The site on 5-hydroxyisourate hydrolase poses a mixed chemical problem. Its strands present leucines and a proline right beside histidines and an arginine, while the flanking loops offer exposed backbone. A binder has to cover the greasy part without leaving the polar groups short of partners.

Target sequence: MKKTASLLMLTTLAFAPAAFSAPAGTLSVHILDQQTGMPPSDVTVTLEKQQQDKWTPIASGKTDHDGRIKSLYPEDQDMQPGVYKVAFKTADYFHGKKLDSFFPEIPVLFTVTRTNEKLHIPLLLSQYGYSTYKGS

Starting nanobody (VHH), numbered sequentially along the chain, as is the target: QVQLQESGGGLVQAGGSLRLSCAASGITSSTFAMAWYRQTPGKQRERIAIIFPDGSTDYVDSVKGRFTISRDDAKNTMYLQMNSLIPEDTAVYYCNLVEYESSGINNFWGRGTQVTVSS

Predicted starting complex, target first:
């Protein structure tokens, strides 16, 4: 009696955990100081959402060595449509350099029209002027 | 990658004139600004003149009326005409280009050119 060995190919299904659909990098900011040509680090930027007639705090961060906050919106939450305000706290930056600032802070209001719309808000900064534009 | 080449620096006597040039290559953005910065030893680099994408210009007070920034878009070249030079204008002069991109501000520098104003 010959024993037929059936080779059972055991395919191991590697269970990959479901990746969380975190909205990393949904909102980012970037500052360039146009007087020095250098990106300012450690500048505080705050995020608020308009809810009814009030501004509700959402987040706060500080710019990195490249003058960026790569993910200002909380990564564990969906960014819902609505009106938002980023406030660049630039006066302390200039005062730390012993320079005047015309602006106590620089608020930028913008509208989010889609859940987790990828947005980038750059700031070209001077003591007495600024510009911004919509990025993504 | 954007590359910037300065030329026209050198030694000049007080009251004299000098013209700096900056040739740009590798520009990929349709919207960019160009500027001249200068740096003296022990000081932070300062913007002294800028020309914006719309052709408008701005100057620091110490050079207003003496320096003129311009650009030739056909050659992708920026100029700084420097008149009525004083010893305090002695510095390394840097060309700067800033591209306004959707992913951020792209900031490029030349190597710099020395300007020396003798009394």
């Amino acid at each position: 009696m010959k024993k037929t060995a059936s080779l059972l190919m055991l395919t191991t299904l590697a269970f990959a955990p479901a990746a969380f659909s975190a909205p990393a990098g949904t909102l980012s900011v970037h500052i360039l100081d146009q007087q020095t040509g250098m990106p300012p680090s450690d500048v505080t930027v705050t995020l608020e959402k308009q809810q009814q007639d009030k501004w509700t705090p959402i987040a706060s961060g500080k710019t990195d060595h490249d003058g960026r906050i790569k993910s200002l919106y909380p990564e564990d939450q969906d960014m819902q449509p609505g009106v938002y305000k980023v406030a660049f706290k630039t006066a302390d930056y200039f005062h730390g350099k012993k320079l005047d600032s015309f602006f106590p802070e620089i608020p930028v209001l913008f509208t989010v029209t889609r859940t987790n719309e990828k947005l980038h808000i750059p700031l070209l900064l001077s003591q007495y002027g600024y510009s911004t534009y919509k990025g993504s | 990658q954007v590359q910037l080449q300065e030329s026209g620096g050198g030694l000049v006597q007080a009251g004299g004139s000098l013209r700096l040039s900056c040739a740009a290559s590798g520009i990929t953005s349709s919207t960019f600004a160009m500027a001249w910065y200068r740096q003296t030893p022990g000081k932070q680099r300062e913007r002294i003149a800028i020309i914006f994408p719309d052709g408008s210009t701005d100057y620091v007070d110490s050079v207003k009326g003496r320096f003129t920034i311009s650009r030739d878009d056909a050659k992708n070249t920026m100029y700084l005409q420097m008149n009525s030079l004083i010893p305090e204008d002695t510095a390394v002069y840097y060309c700067n280009l800033v591209e306004y991109e959707s992913s951020g501000i792209n900031n490029f520098w030349g190597r710099g050119t020395q300007v020396t104003v003798s009394s």

All structures and binding outcomes here are computational predictions, not experimental measurements.

At the start, the binder's framework residues Tyr37, Gln44, Arg47 and Trp109 meet the target's Gln34–Gly37 loop and Lys97. In CDR3, Val98, Tyr100, Ile105 and Asn107 cover a patch formed by the target's Leu32, Pro122 and Leu124, while residues 101–104 make backbone hydrogen bonds to its Arg68, Tyr133 and Ser136. Mutations are all in the binder, and each mutant is compared with the working design, the best so far.

S103G with G104P is far less likely to bind, by the model. The original residues hydrogen-bond through their backbones to the target's Arg68 and Tyr133, and the mutant has no reliable placement. Proline lacks an amide hydrogen and restricts the backbone, which may disturb this turn.

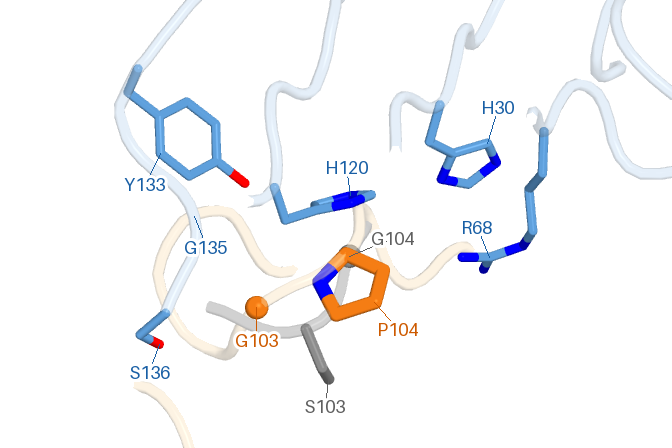
S103G and G104P near the target's Arg68 and Tyr133, with old side chains gray, new ones orange and target residues blue. Here and below, any dashes link polar atoms that lie close in one sampled model; only those that persist from model to model count as bonds in the text.

Y100N with S102E makes predicted binding much less likely. Tyr100 lies against the target's Leu124 and Tyr133, and Ser102 pairs backbones with its Ser136. The model cannot place the mutant with confidence, plausibly because small, polar asparagine is poor cover for leucine.

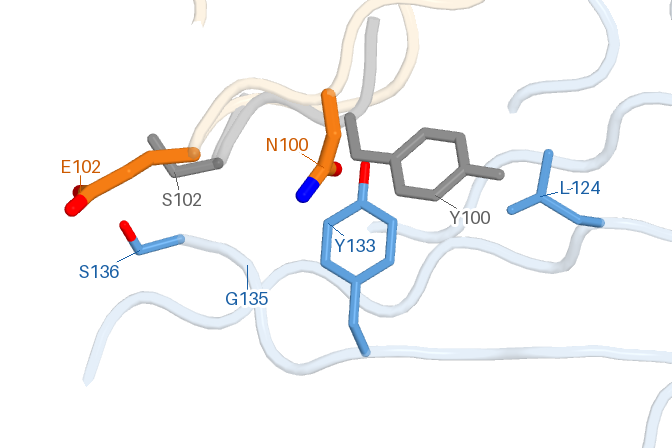
Y100N and S102E overlaid on the earlier pose, near the target's Leu124, Tyr133 and Ser136.

The combination of Y100P, S102A and S103K is also far less likely to bind in the model. No dependable pose remains to inspect. The tyrosine ring is gone, and proline may distort the loop that carries the bonds to the target's Ser136 and Arg68.

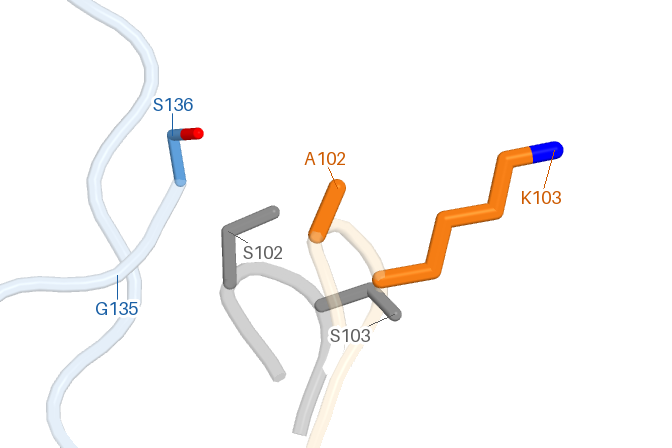
S102A and S103K overlaid on the earlier pose, near the target's Gly135 and Ser136.

With Y100R and S103Y, the modelled chance of binding falls sharply. The pose is uncertain, but the pair would put a charge by the target's Leu124 and a bulky ring where a small serine approaches its Arg68. Either could be costly.

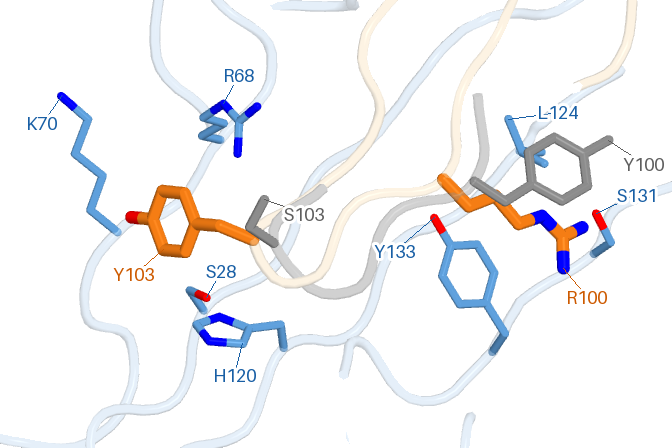
S103Y and Y100R with the target's Arg68, His120, Leu124 and Tyr133.

Y100K with S103G comes out far less likely to bind, and the model settles on no placement. Asparagine, proline, arginine and lysine have now all accompanied losses at position 100. This suggests a need for a sizeable nonpolar side chain, though none is tested alone.

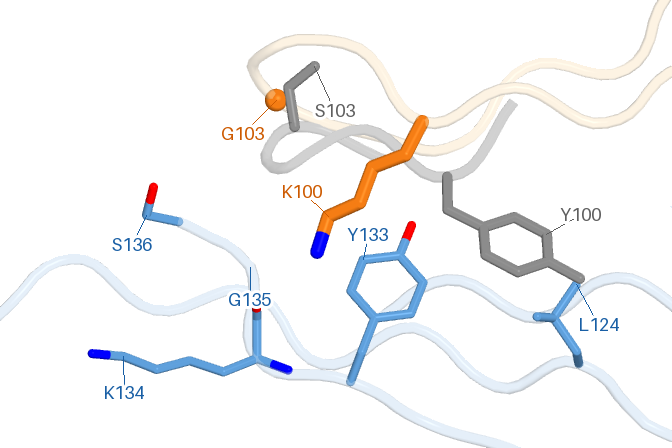
Y100K and S103G overlaid on the earlier pose, near the target's Leu124, Tyr133 and Ser136.

For S102G with S103R, the model rates binding much less likely. The serines' bonds to the target's Ser136 and Arg68 have no trustworthy counterpart, even with Tyr100 intact. Glycine may loosen the loop, and the new arginine may be repelled by Arg68.

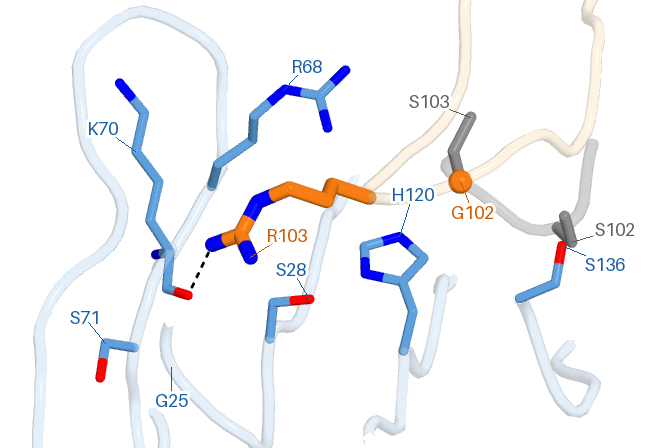
S103R and S102G with the target's Arg68, Lys70 and Ser136.

S103I with I105T leaves the design far less likely to bind, by the model, and without a credible pose. Ile105 sits centrally on the target's His30, Leu32, Pro122 and Leu124. Threonine is smaller and brings a hydroxyl, so it probably fills that space poorly.

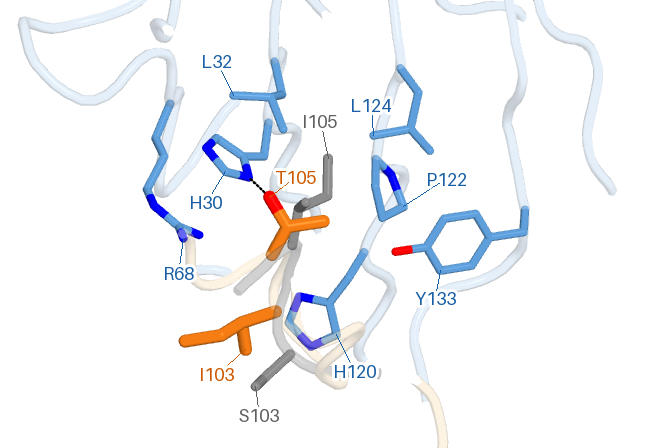
I105T and S103I with the target's His30, Leu32, Pro122 and Leu124.

E101L, G104N and N107H together make binding much less likely in the prediction. The original residues supply backbone bonds to the target's Tyr133 and, from Asn107, contact with Leu32 and a bond to the Gly37 backbone. With the mutant's position unresolved, the contacts cannot identify a cause.

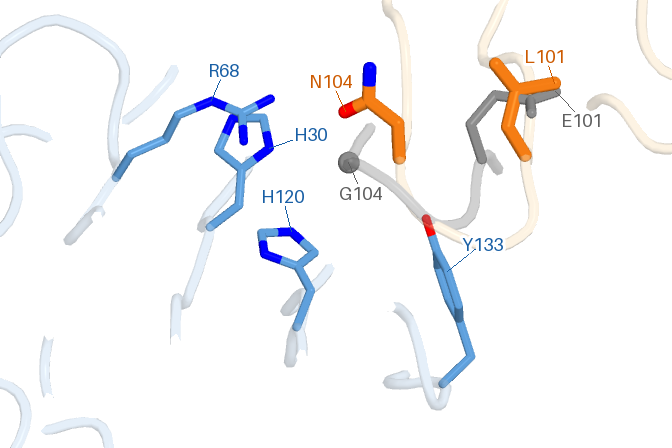
G104N and E101L overlaid on the earlier pose, near the target's His30, Arg68, His120 and Tyr133.

E101T, G104D and I105F give a mutant that is more likely to bind, by the model, and it becomes the working design. Thr101 and Asp104 keep the backbone bonds to the target's Tyr133. Asp104 also forms a salt bridge with Arg68 and hydrogen-bonds to His30 and His120, a polar cluster well suited to a carboxylate. Phe105 covers the same patch as isoleucine and also reaches Ile31, trading a backbone bond to His30 for one to Tyr133.

The rest of the binder adjusts. Ser103 leaves the target's Arg68 and takes over the Ser136 pairing from Ser102, Tyr100 loses touch with Tyr133, and Trp109 gains a bond to the Gly37 backbone. The added charge pairing and larger ring are both plausible contributors, but the three mutations cannot be credited separately.

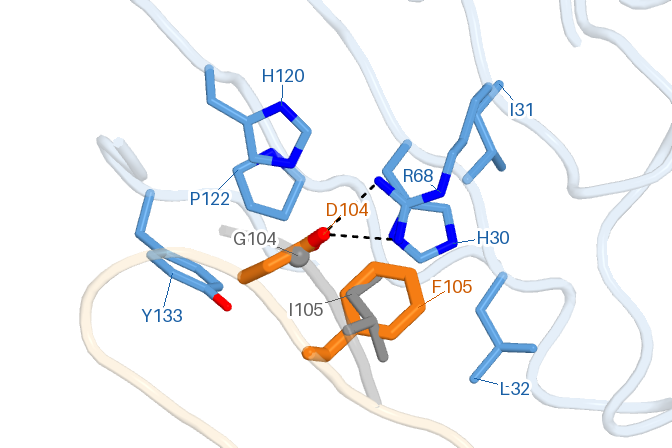
I105F and G104D with the target's His30, Ile31, Leu32, Arg68 and His120.

T101D with S103D is less likely to bind than the working design, according to the model. Asp103 keeps the pairing with the target's Ser136 and adds a hydrogen bond there, but Asp101 loses its bond to Tyr133 and only grazes it. That loss, or crowding of negative charges around the binder's Asp104, may outweigh the gain.

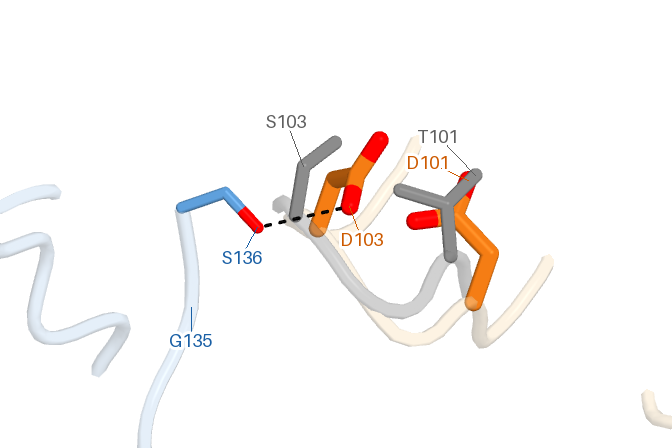
S103D and T101D near the target's Gly135 and Ser136.

T101S with F105Q sharply lowers the predicted likelihood of binding, and no convincing pose emerges. Serine could in principle keep the backbone bond to the target's Tyr133. The likelier problem is a polar amide replacing the ring that covers its Leu32, Pro122 and Leu124.

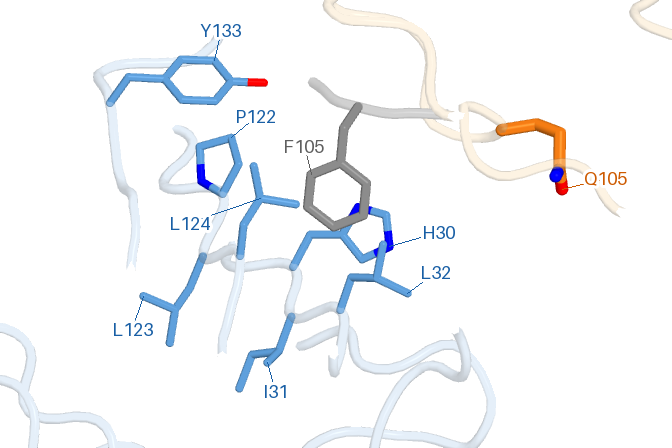
F105Q overlaid on the earlier pose, with the target's His30, Leu32, Pro122 and Leu124.

V98L with N107V is far more likely to bind, by the model, and is carried forward. Val98 by now scarcely reaches the target's Leu32, whereas the longer leucine rests against it. Val107 keeps asparagine's contact with Leu32. Both Asn107's and Trp109's bonds to the Gly37 backbone disappear, so a nonpolar surround for Leu32 appears to be worth more than those bonds.

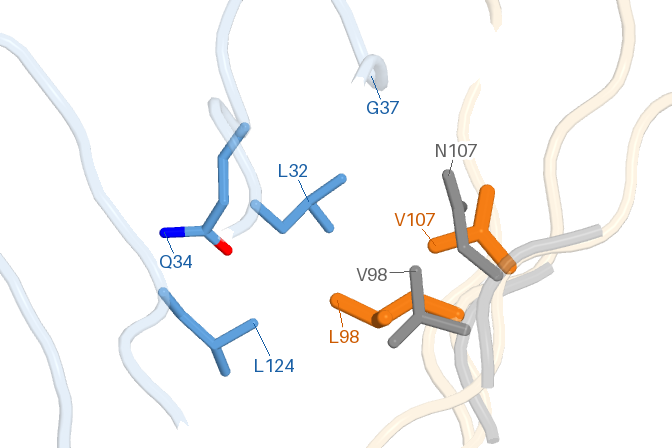
N107V and V98L with the target's Leu32, Gly37 and Leu124.

S103Q with F105Q is much less likely to bind in the model. Gln103 keeps the backbone pairing with the target's Ser136 but loses serine's close fit. Gln105 hydrogen-bonds to the backbones of His30 and Leu123 and still touches Leu32 and Pro122, but no longer packs against His30, Ile31 or Leu124. The binder's Leu98 also comes away from Leu32. New hydrogen bonds again seem a poor exchange for hydrophobic cover.

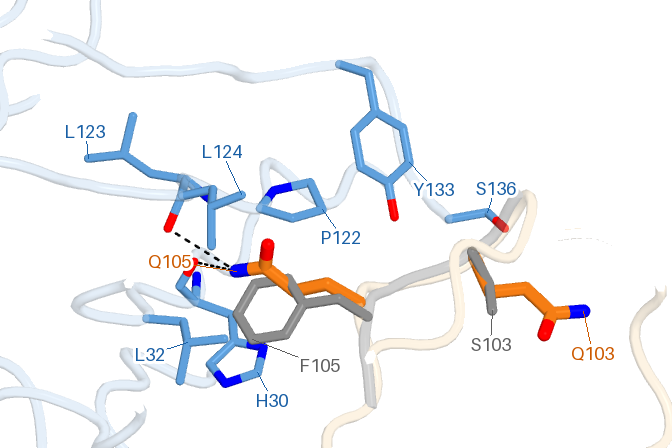
F105Q and S103Q with the target's His30, Leu32, Leu123 and Ser136.

Y100I with S102D raises the modelled likelihood of binding and becomes the working design. Ile100 touches both Leu124 and Tyr133 of the target, where tyrosine has been reaching only Leu124, so this position evidently needs no aromatic ring. Asp102, like the serine before it, just skims the target's Tyr133–Ser136 loop. The contacts point toward isoleucine, although a charge effect from aspartate remains possible.

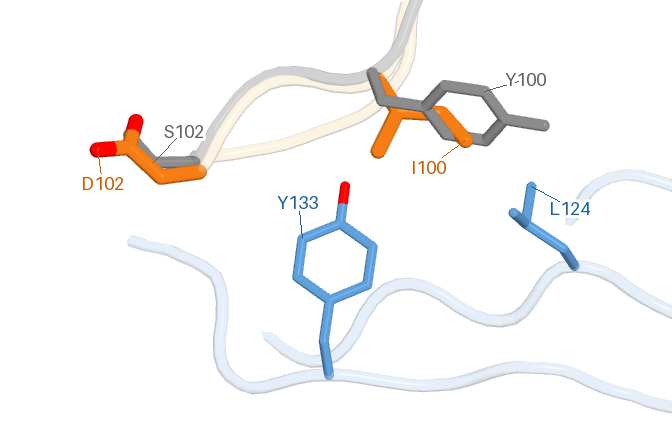
S102D and Y100I near the target's Leu124 and Tyr133.

With S103T and F105L, binding is far less likely and the model finds no firm placement. Leucine is hydrophobic but may not match phenylalanine's broad cover from the target's His30 to Leu124. Threonine's branch could also crowd Ser136. Since isoleucine serves at 105 in the starting design, a ring is not strictly required for a pose.

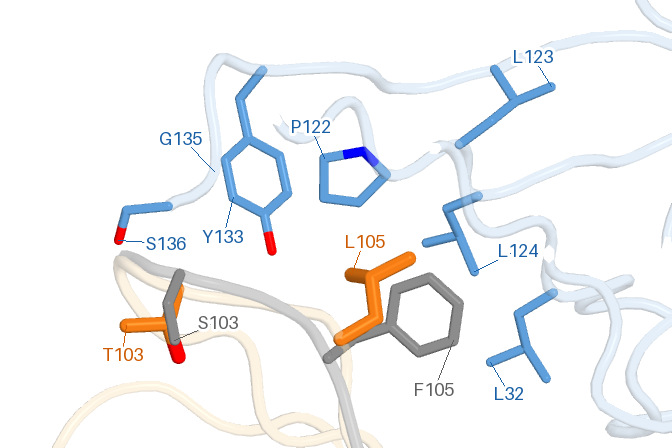
F105L and S103T with the target's Leu32, Pro122, Leu124 and Ser136.

L98F, D102H and S103A yield a mutant the model finds less likely to bind. Phe98 reaches the target's Leu124 as well as Leu32, and the binder's Gln44 gains packing against Lys97. His102 stays peripheral, while Ala103 keeps the backbone pairing with Ser136 but loses the snug contact. The contacts do not clearly explain the decline.

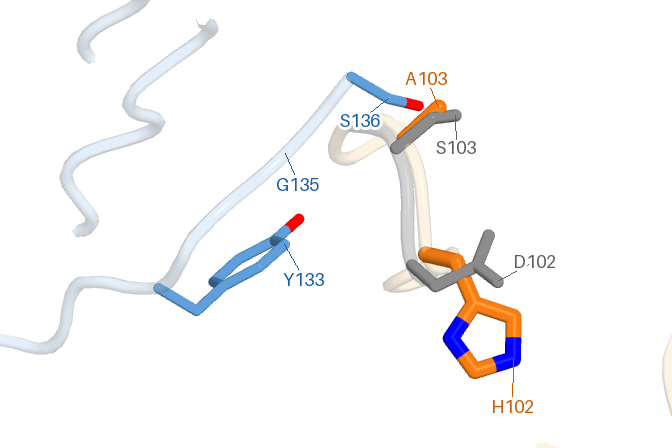
S103A and D102H near the target's Tyr133, Gly135 and Ser136.

The best design overall carries V98L, Y100I, E101T, S102D, G104D, I105F and N107V. By the model, it is far more likely to bind than the start, and its interface is predicted with confidence.

Final sequence: QVQLQESGGGLVQAGGSLRLSCAASGITSSTFAMAWYRQTPGKQRERIAIIFPDGSTDYVDSVKGRFTISRDDAKNTMYLQMNSLIPEDTAVYYCNLLEITDSDFNVFWGRGTQVTVSS

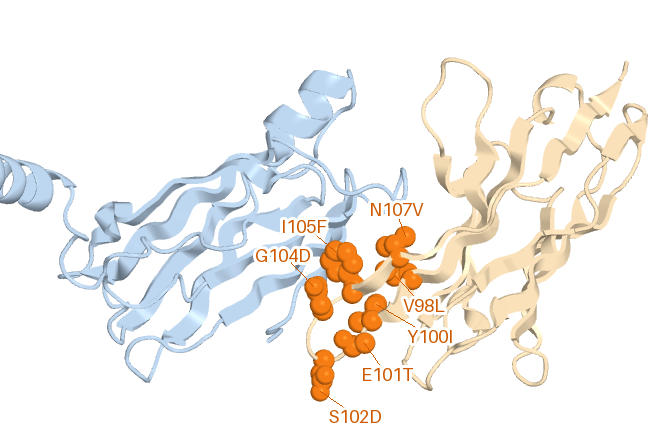
The final complex, with the target pale blue, the binder pale orange and side chains that differ from the start as orange spheres.

The predictions favor nonpolar cover over the target's Leu32, Pro122 and Leu124: phenylalanine at binder position 105, leucine at 98, isoleucine at 100 and valine at 107. Beside that patch, they favor aspartate at 104 facing the target's His30, Arg68 and His120. Thr101 holds a backbone bond to the target's Tyr133, and Ser103 fits closely against Ser136, while position 102 makes little contact. The binder's unmutated Tyr37, Gln44, Arg47 and Trp109 hold the target's Gln34–Met38 loop and Lys97.

The predictions disfavor small polar or positively charged residues at 100, polar residues at 105, and proline at 100 or 104. Every mutant that replaces Ser103 does worse, so serine is the cautious choice there. Because the mutations always come in groups, these preferences are best supported as combinations.